# Minibinder mutations against a PemK/MazF family toxin

The target was a PemK/MazF family toxin.

Target sequence: MRKGEVWVYYDRDSQKLRPAVVVGNKLLETDNDVVIAKLTSHEPRNEYDIKLEKWKEYGLRNESTVRCSKLFTLKEHELRFYVAQIDEEMTEKIKQTITRYILD

Starting minibinder: SPESAALRAELESLLANLRQMSEFMVEYRAEHGEEEEEAEEEEEDGEASLTEADIMEMYQSLAERAMEVLRALQ

Predicted structure:
């Protein structure tokens, strides 16, 4: 798994299959967790939301916005299969936006 | 040749992805086999979601691409 990849996981609380953007992929000897950012179909609602204008080119099925303030830790095995790759420029923007969110 | 190597690499990636999707769907249906698919569910935060139909459509599209790559390798 690499940052900017979009994978699908099963959200047991809502009983829905959800896409997630990998934003933290450091695997530790003691922990095999990844950090993801949530995707939404809504337009951006604040300065930490990034609309993916090129969503079709990435391989996504619908208009998508990355919510850089909605960060979750998952076990690596909870990400079940790959669906898309966000380009390098956008991936860097997502990383910088997350960093801003955390440091503000 | 460089072209054949690129096509083989793409094919390997496509097949790996198709396998992962297939294995997931087997597990998913085993766990939810009696549940009726809802036509629509309200999304609370507008969180993105995928239906089984979305996944099957993606699977078919990737399988068609894999066949194109196989034909190109002939």
């Amino acid at each position: 798994m690499r940052k900017g990849e979009v994978w699908v996981y099963y959200d047991r609380d809502s009983q829905k299959l959800r896409p997630a953007v990998v934003v933290g992929n450091k695997l530790l000897e003691t922990d095999n967790d990844v950090v993801i950012a949530k995707l939404t179909s809504h337009e951006p609602r604040n300065e930490y939301d990034i609309k993916l204008e090129k969503w079709k080119e990435y391989g996504l099925r619908n208009e998508s916005t990355v919510r850089c303030s909605k960060l979750f830790t998952l076990k690596e095995h909870e990400l079940r299969f790959y669906v898309a790759q966000i380009d390098e420029e956008m991936t860097e923007k997502i990383k910088q936006t997350i960093t801003r969110y955390i440091l503000d | 040749s460089p072209e054949s190597a690129a096509l083989r690499a793409e094919l390997e990636s496509l097949l790996a992805n198709l396998r992962q999707m297939s294995e997931f769907m087997v597990e998913y249906r085993a766990e939810h086999g009696e549940e009726e698919e809802e036509a629509e569910e309200e999304e609370e935060d507008g969180e993105a979601s995928l239906t089984e139909a979305d996944i099957m459509e993606m699977y078919q599209s990737l399988a068609e691409r894999a066949m194109e790559v196989l034909r190109a390798l002939q």

All structures and outcomes here are computed predictions, with no affinity measurements behind them.

## The binder's loop

Round 1 introduced E41S, which was predicted to be tolerated. The binder's Glu41, in the loop between its helices, had no steady partner, and serine only grazed the target's Lys16, so there was probably little to lose. The starting design was retained.

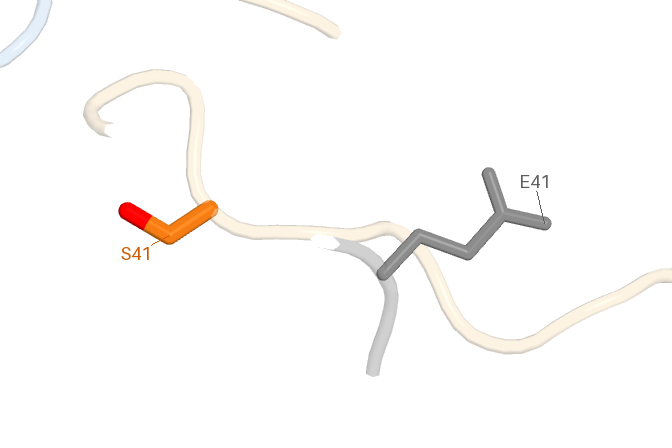
E41S, with the old side chain gray and the new one orange; target residues would be blue, but none is close enough to be drawn. Each close-up shows one of several predicted models, with close polar atoms joined by dashes; the text follows the consensus of the predictions, so the two can differ.

In round 2, G46A/E47D made no appreciable predicted difference and was not kept. The binder's backbone at position 46 still hydrogen-bonded to the target's Thr40 but let go of its Ser41. Glu47 had formed salt bridges with the target's Arg18 and Lys38, whereas the shorter aspartate kept only the bridge to Lys38. Retaining an acid beside these basic residues may have been enough.

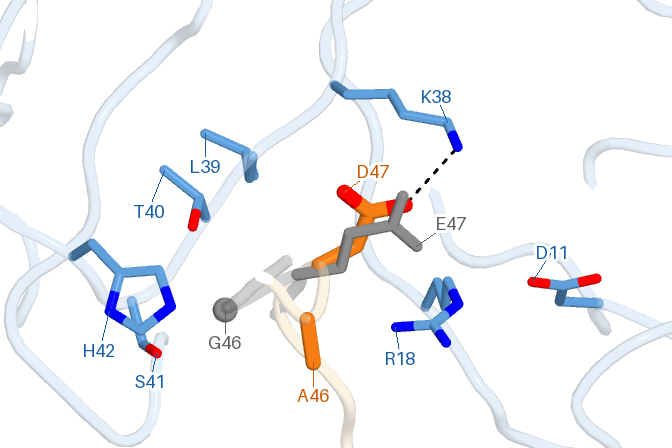
G46A/E47D near the target's Arg18, Lys38, Thr40 and Ser41.

## The first helix and the loop beside Val8

Y28K, in round 3, was predicted to be damaging and was discarded. The binder's Tyr28 had rested against the target's Tyr10 and Leu17, while lysine barely reached Leu17. The binder's His32 also stopped packing against Tyr10. A flexible, charged chain was presumably a poor substitute for a ring on this largely nonpolar patch.

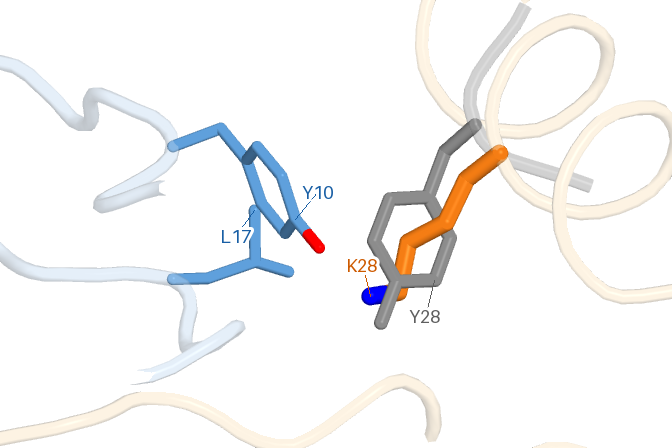
Y28K with the target's Tyr10 and Leu17.

Round 4 combined F24W/E31K/L50K, and the predicted damage was severe. No reliable binding arrangement emerged. Previously, the binder's Phe24 had covered the target's Leu17, Arg80 and Phe81, Glu31 had paired with the target's Arg12, and Leu50 had leaned on its Val8. A larger ring, a reversed charge or a charge on a hydrophobic surface could each have been responsible.

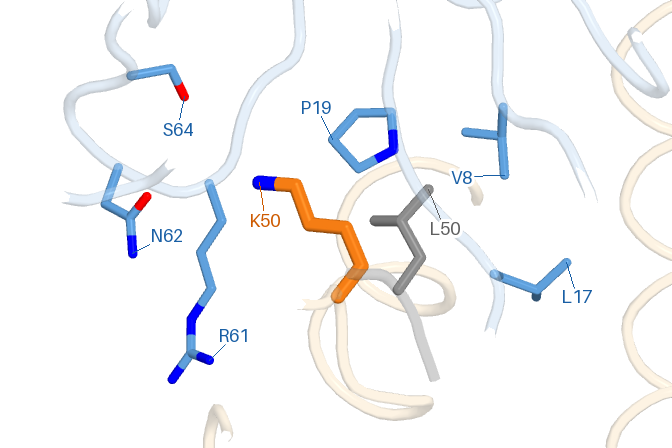
L50K near the target's Val8, Leu17 and Pro19.

Q20M/H32Y/L50E, in round 5, was likewise predicted to be very damaging. The model could not place this binder with confidence. In the starting design, Gln20 had only skimmed the target, but His32 had hydrogen-bonded to the target's Tyr10. This round and the previous one both put a charge at binder position 50, which made it a suspect, although neither isolated it. Both variants were dropped.

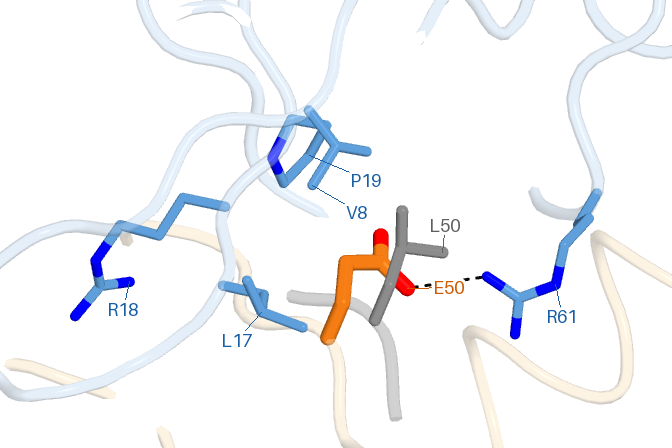
L50E near the target's Val8, Leu17 and Pro19.

Round 6 made L50F alone, and it was predicted to be tolerated, leaving the best design so far unchanged. Phenylalanine preserved leucine's contact with the target's Val8 and the backbone hydrogen bond to its Leu17, and also reached its Pro19. The site apparently accepted a larger side chain that was still hydrophobic.

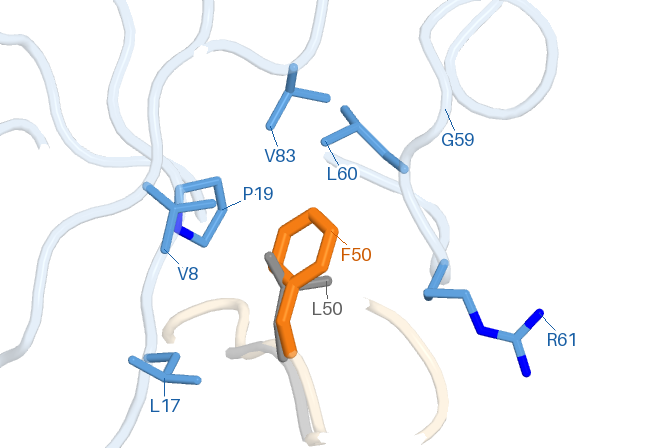
L50F with the target's Val8, Leu17 and Pro19.

For F24A, in round 7, the prediction was advantageous, and this became the best design so far. Alanine on the first helix still met the target's Arg80 and Phe81 but gave up the ring's contact with Leu17. The binder's His32 lost its hydrogen bond to the target's Tyr10 and settled against Gln15. The ring may have crowded the interface, though the contacts alone did not explain the gain.

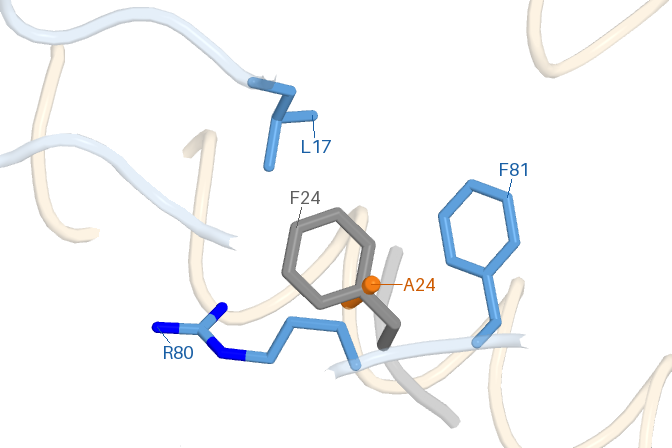
F24A facing the target's Leu17, Arg80 and Phe81.

## Around the target's Phe81 and Arg18

Round 8 brought M21F/A39L/E44I, predicted to be highly damaging and not retained. No dependable model of the complex resulted. Of the original binder residues, only Met21 had a steady contact, with the target's Phe81. A rigid ring might have fitted less well there than a pliable methionine, but the hydrophobic loop mutations could also have mattered.

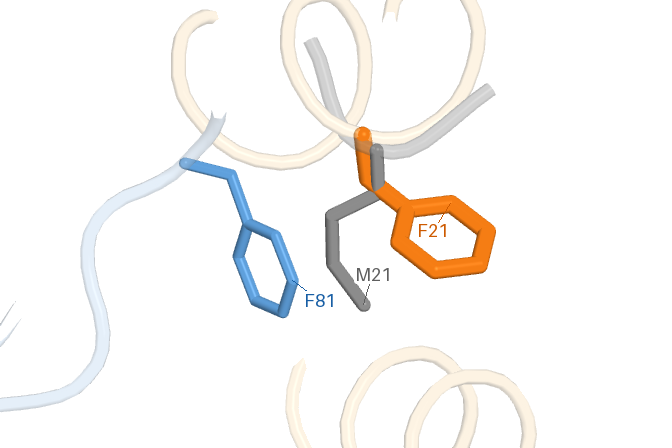
M21F beside the target's Phe81.

In round 9, N17S/E43T was predicted to do heavy damage and was set aside. The binder's Asn17 had hydrogen-bonded to the backbone of the target's Tyr82, and Glu43 had formed a salt bridge with the target's Arg18. The shorter replacements only brushed those partners. Losing these polar links probably outweighed the contacts gained elsewhere, though their shares could not be separated.

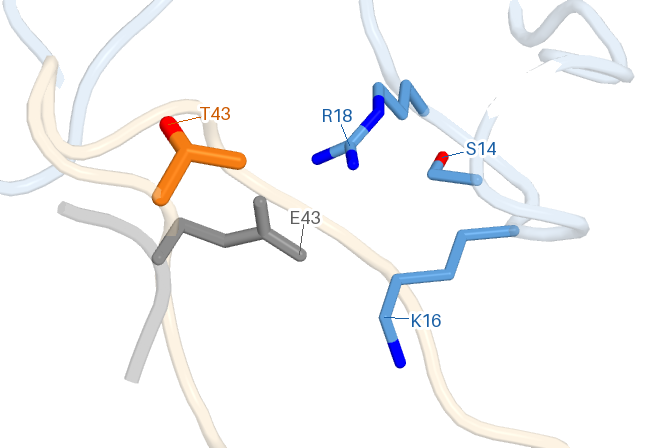
E43T near the target's Ser14, Lys16 and Arg18.

I55L, on the second helix, was predicted to be damaging in round 10, so isoleucine stayed. Leucine kept the contact with the target's Phe81 and even added Leu17. Since the contacts showed no loss, shape may have been the issue: isoleucine branches next to the backbone, and leucine one carbon farther out.

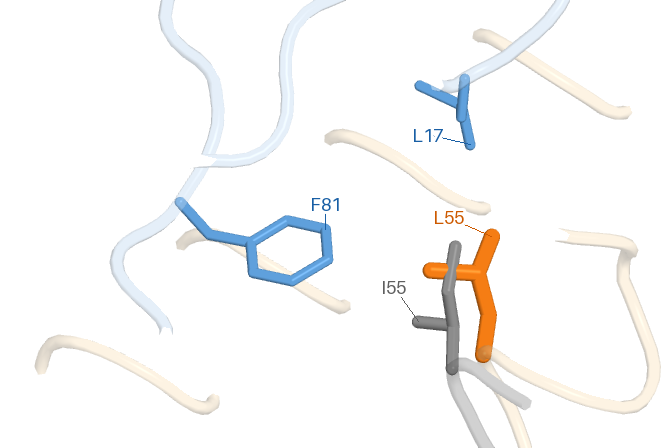
I55L with the target's Leu17 and Phe81.

## The loop along the target's Lys38 to Ser41

Round 11 paired Q20D/A48E, which came out as tolerated in the prediction and was not adopted. The binder's Asp20 lay against the target's Phe81, as glutamine had. Ala48 had sat on the target's Pro19 and Leu39; glutamate extended this to Thr40, Ser41 and Ser64, hydrogen-bonding to the last. There seemed to be room here, although the cost of partly burying a charge may have offset the added contacts.

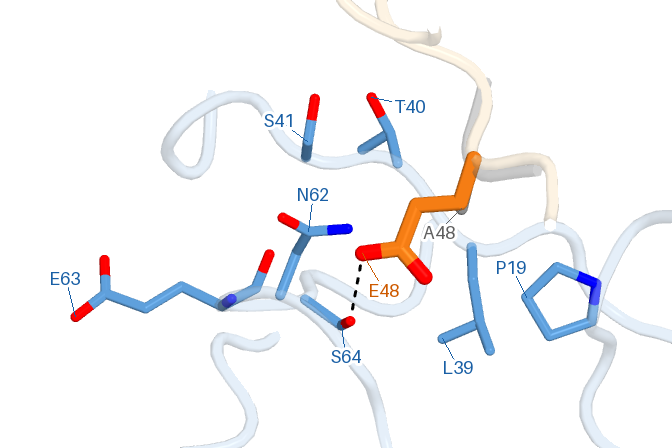
A48E among the target's Pro19, Leu39, Thr40, Ser41 and Ser64.

With E41D/E47R/E57L in round 12, the predicted effect was damaging. The binder's Glu41 had by then been paired with the target's Lys16, a link that aspartate traded for a backbone hydrogen bond to the target's Ser41. Arginine at binder position 47 gained a salt bridge to the target's Asp11, but lost those to Arg18 and Lys38 and put a like charge beside Arg18. Leu57 abandoned glutamate's bridge to the target's Arg61. Poorer charge matching was a plausible cause, and the set was dropped.

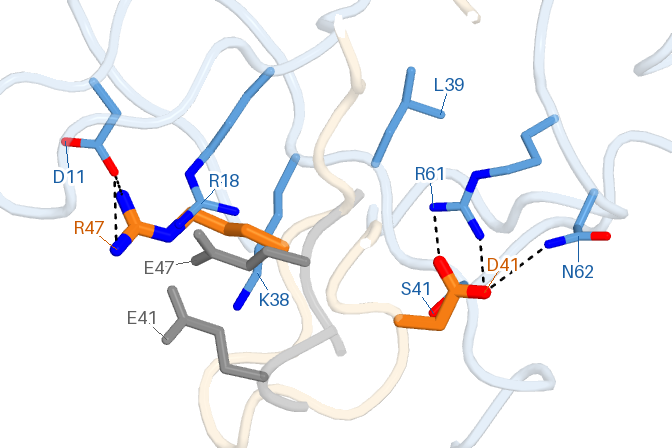
E41D/E47R near the target's Asp11, Arg18, Lys38 and Ser41.

Round 13 tested A48I/I55V, which was predicted to be advantageous and joined F24A in the best design so far. The binder's Ile48 kept alanine's packing on the target's Pro19 and Leu39 and spread to Thr40, Ser41 and Asn62, although the backbone hydrogen bond to Leu39 disappeared. Val55 stayed on the target's Phe81 and, like isoleucine, branched next to the backbone. Filling space at position 48 without a charge may have helped, but neither mutation was tried alone.

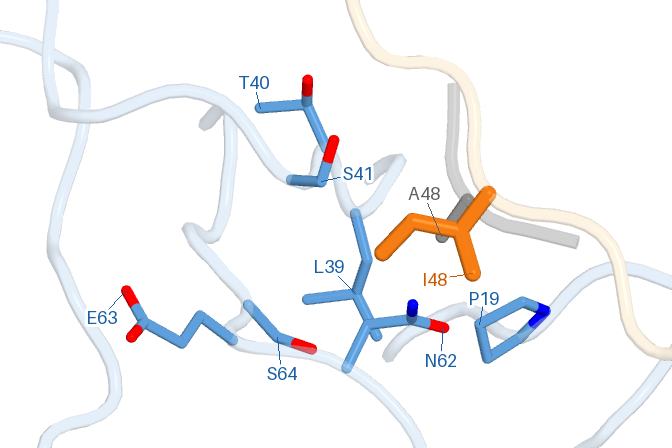
A48I among the target's Pro19, Leu39, Thr40, Ser41 and Asn62.

## The helices near the target's Tyr82 and Arg61

N17Q/A53Y/L62V followed in round 14 and was carried forward as a predicted advantage. The binder's longer Gln17 kept asparagine's hydrogen bond to the backbone of the target's Tyr82, added another to the backbone of Val83, and packed against Tyr82. The binder's Tyr53 only glanced off the target's Arg61, and position 62 had no steady contact before or after. Glutamine's reach was the likeliest explanation, though it was not isolated.

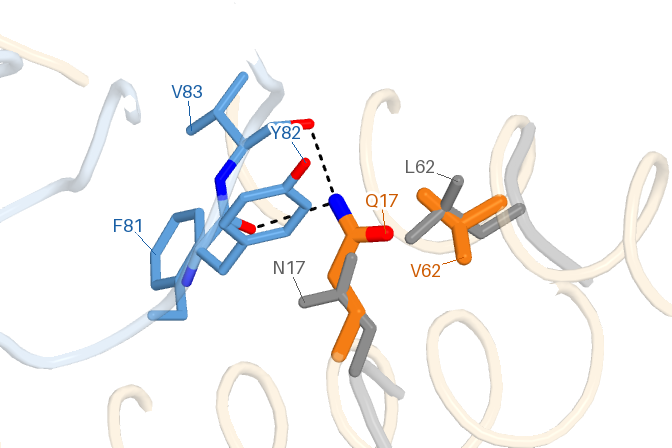
N17Q/L62V near the target's Phe81, Tyr82 and Val83.

In round 15, the prediction for P2A/S4R/E57P was damaging, and it was not kept. Binder positions 2 and 4 had no steady target contact in either design. Pro57 lay against the target's Arg61 as glutamate had, while the binder's Glu27 stopped packing against the target's Arg80. Proline lacks the amide hydrogen needed for helical hydrogen bonding and may have distorted the second helix.

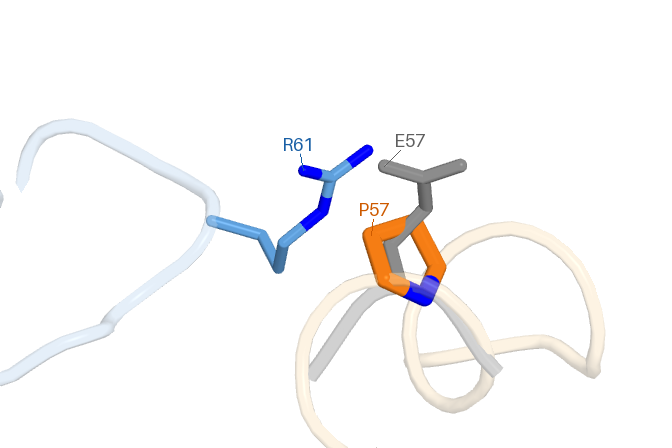
E57P beside the target's Arg61.

Round 16 made E57P/S61G/A63V, also predicted to be damaging and discarded. The binder's Pro57 again met the target's Arg61, while binder positions 61 and 63 remained without steady partners. Elsewhere, the binder lost Glu27's packing on Arg80 and His32's hydrogen bond to Tyr10. The shared proline pointed to helix disruption, which glycine and valine, both weaker helix formers, could have compounded.

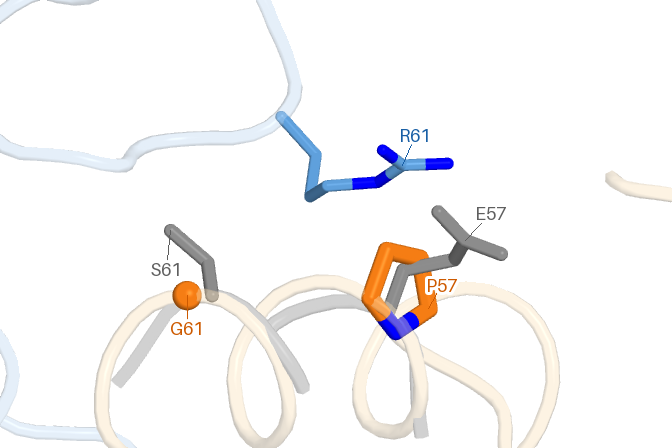
E57P/S61G near the target's Arg61.

Q20N/Y28W/M58W, in round 17, was predicted to be strongly damaging and was left behind. The binder's Gln20 had packed against the target's Trp7 and Phe81 and hydrogen-bonded to the Tyr82 backbone; asparagine merely skimmed Arg80 and Phe81. Trp28 kept tyrosine's partners. Trp58 added the target's Val8 and the Gly59 backbone to methionine's contacts with Arg61, Phe81 and Val83. However, the binder's Gln17, Glu27 and His32 all lost contacts, suggesting that the bulkier rings, the shorter amide or both had unseated the first helix.

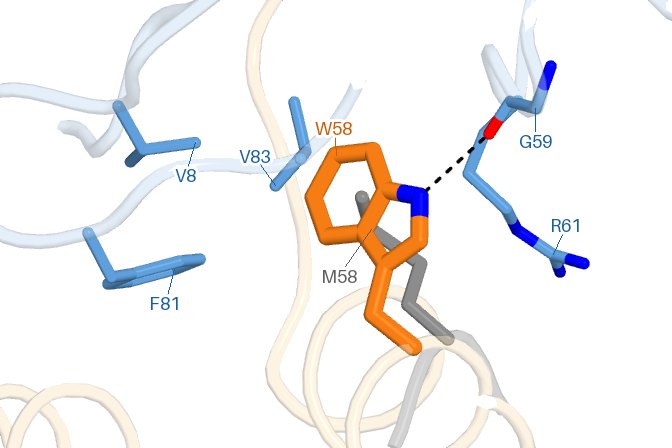
M58W among the target's Val8, Gly59, Arg61, Phe81 and Val83.

## The interface as a whole

The best design overall came from round 14 and carried N17Q/F24A/A48I/A53Y/I55V/L62V. It was predicted to be far better than the start, with a confidently modelled interface.

Final sequence: SPESAALRAELESLLAQLRQMSEAMVEYRAEHGEEEEEAEEEEEDGEISLTEYDVMEMYQSVAERAMEVLRALQ

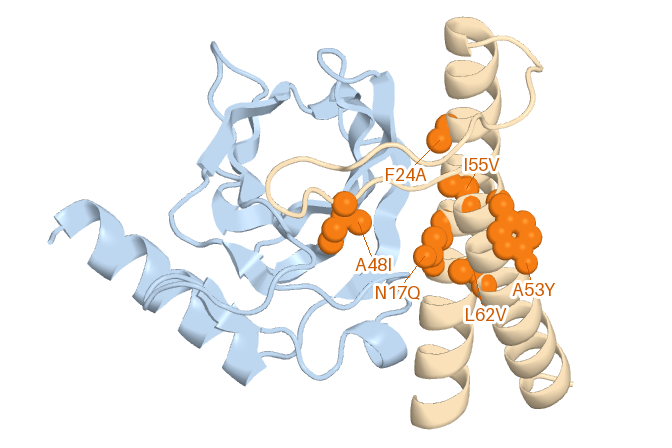
The final complex, with the target pale blue, the binder pale orange and side chains that differ from the start as orange spheres.

The predictions favored hydrophobic side chains of modest size around the target's Phe81: methionine at binder positions 21 and 58, alanine at 24 and valine at 55. They favored the binder's Tyr28 over lysine against the target's Tyr10 and Leu17, and glutamine at binder positions 17 and 20 to reach the target's backbone around Tyr82. In the loop, the preferred design had isoleucine at 48 against the target's Pro19 and Leu39 and leucine at 50 against its Val8, where phenylalanine also fitted. Acids at binder positions 27, 31, 43, 47 and 54 matched the target's Arg80, Arg12, Arg18, Lys38 and Arg61.

The predictions disfavored lysine at binder position 28 and leucine at 55. Less certainly, because these came in combinations, they argued against a charge at 50, a base at 47, shortened polar residues at 17 and 43, bulky rings at 21, 24 and 58, and proline within the second helix.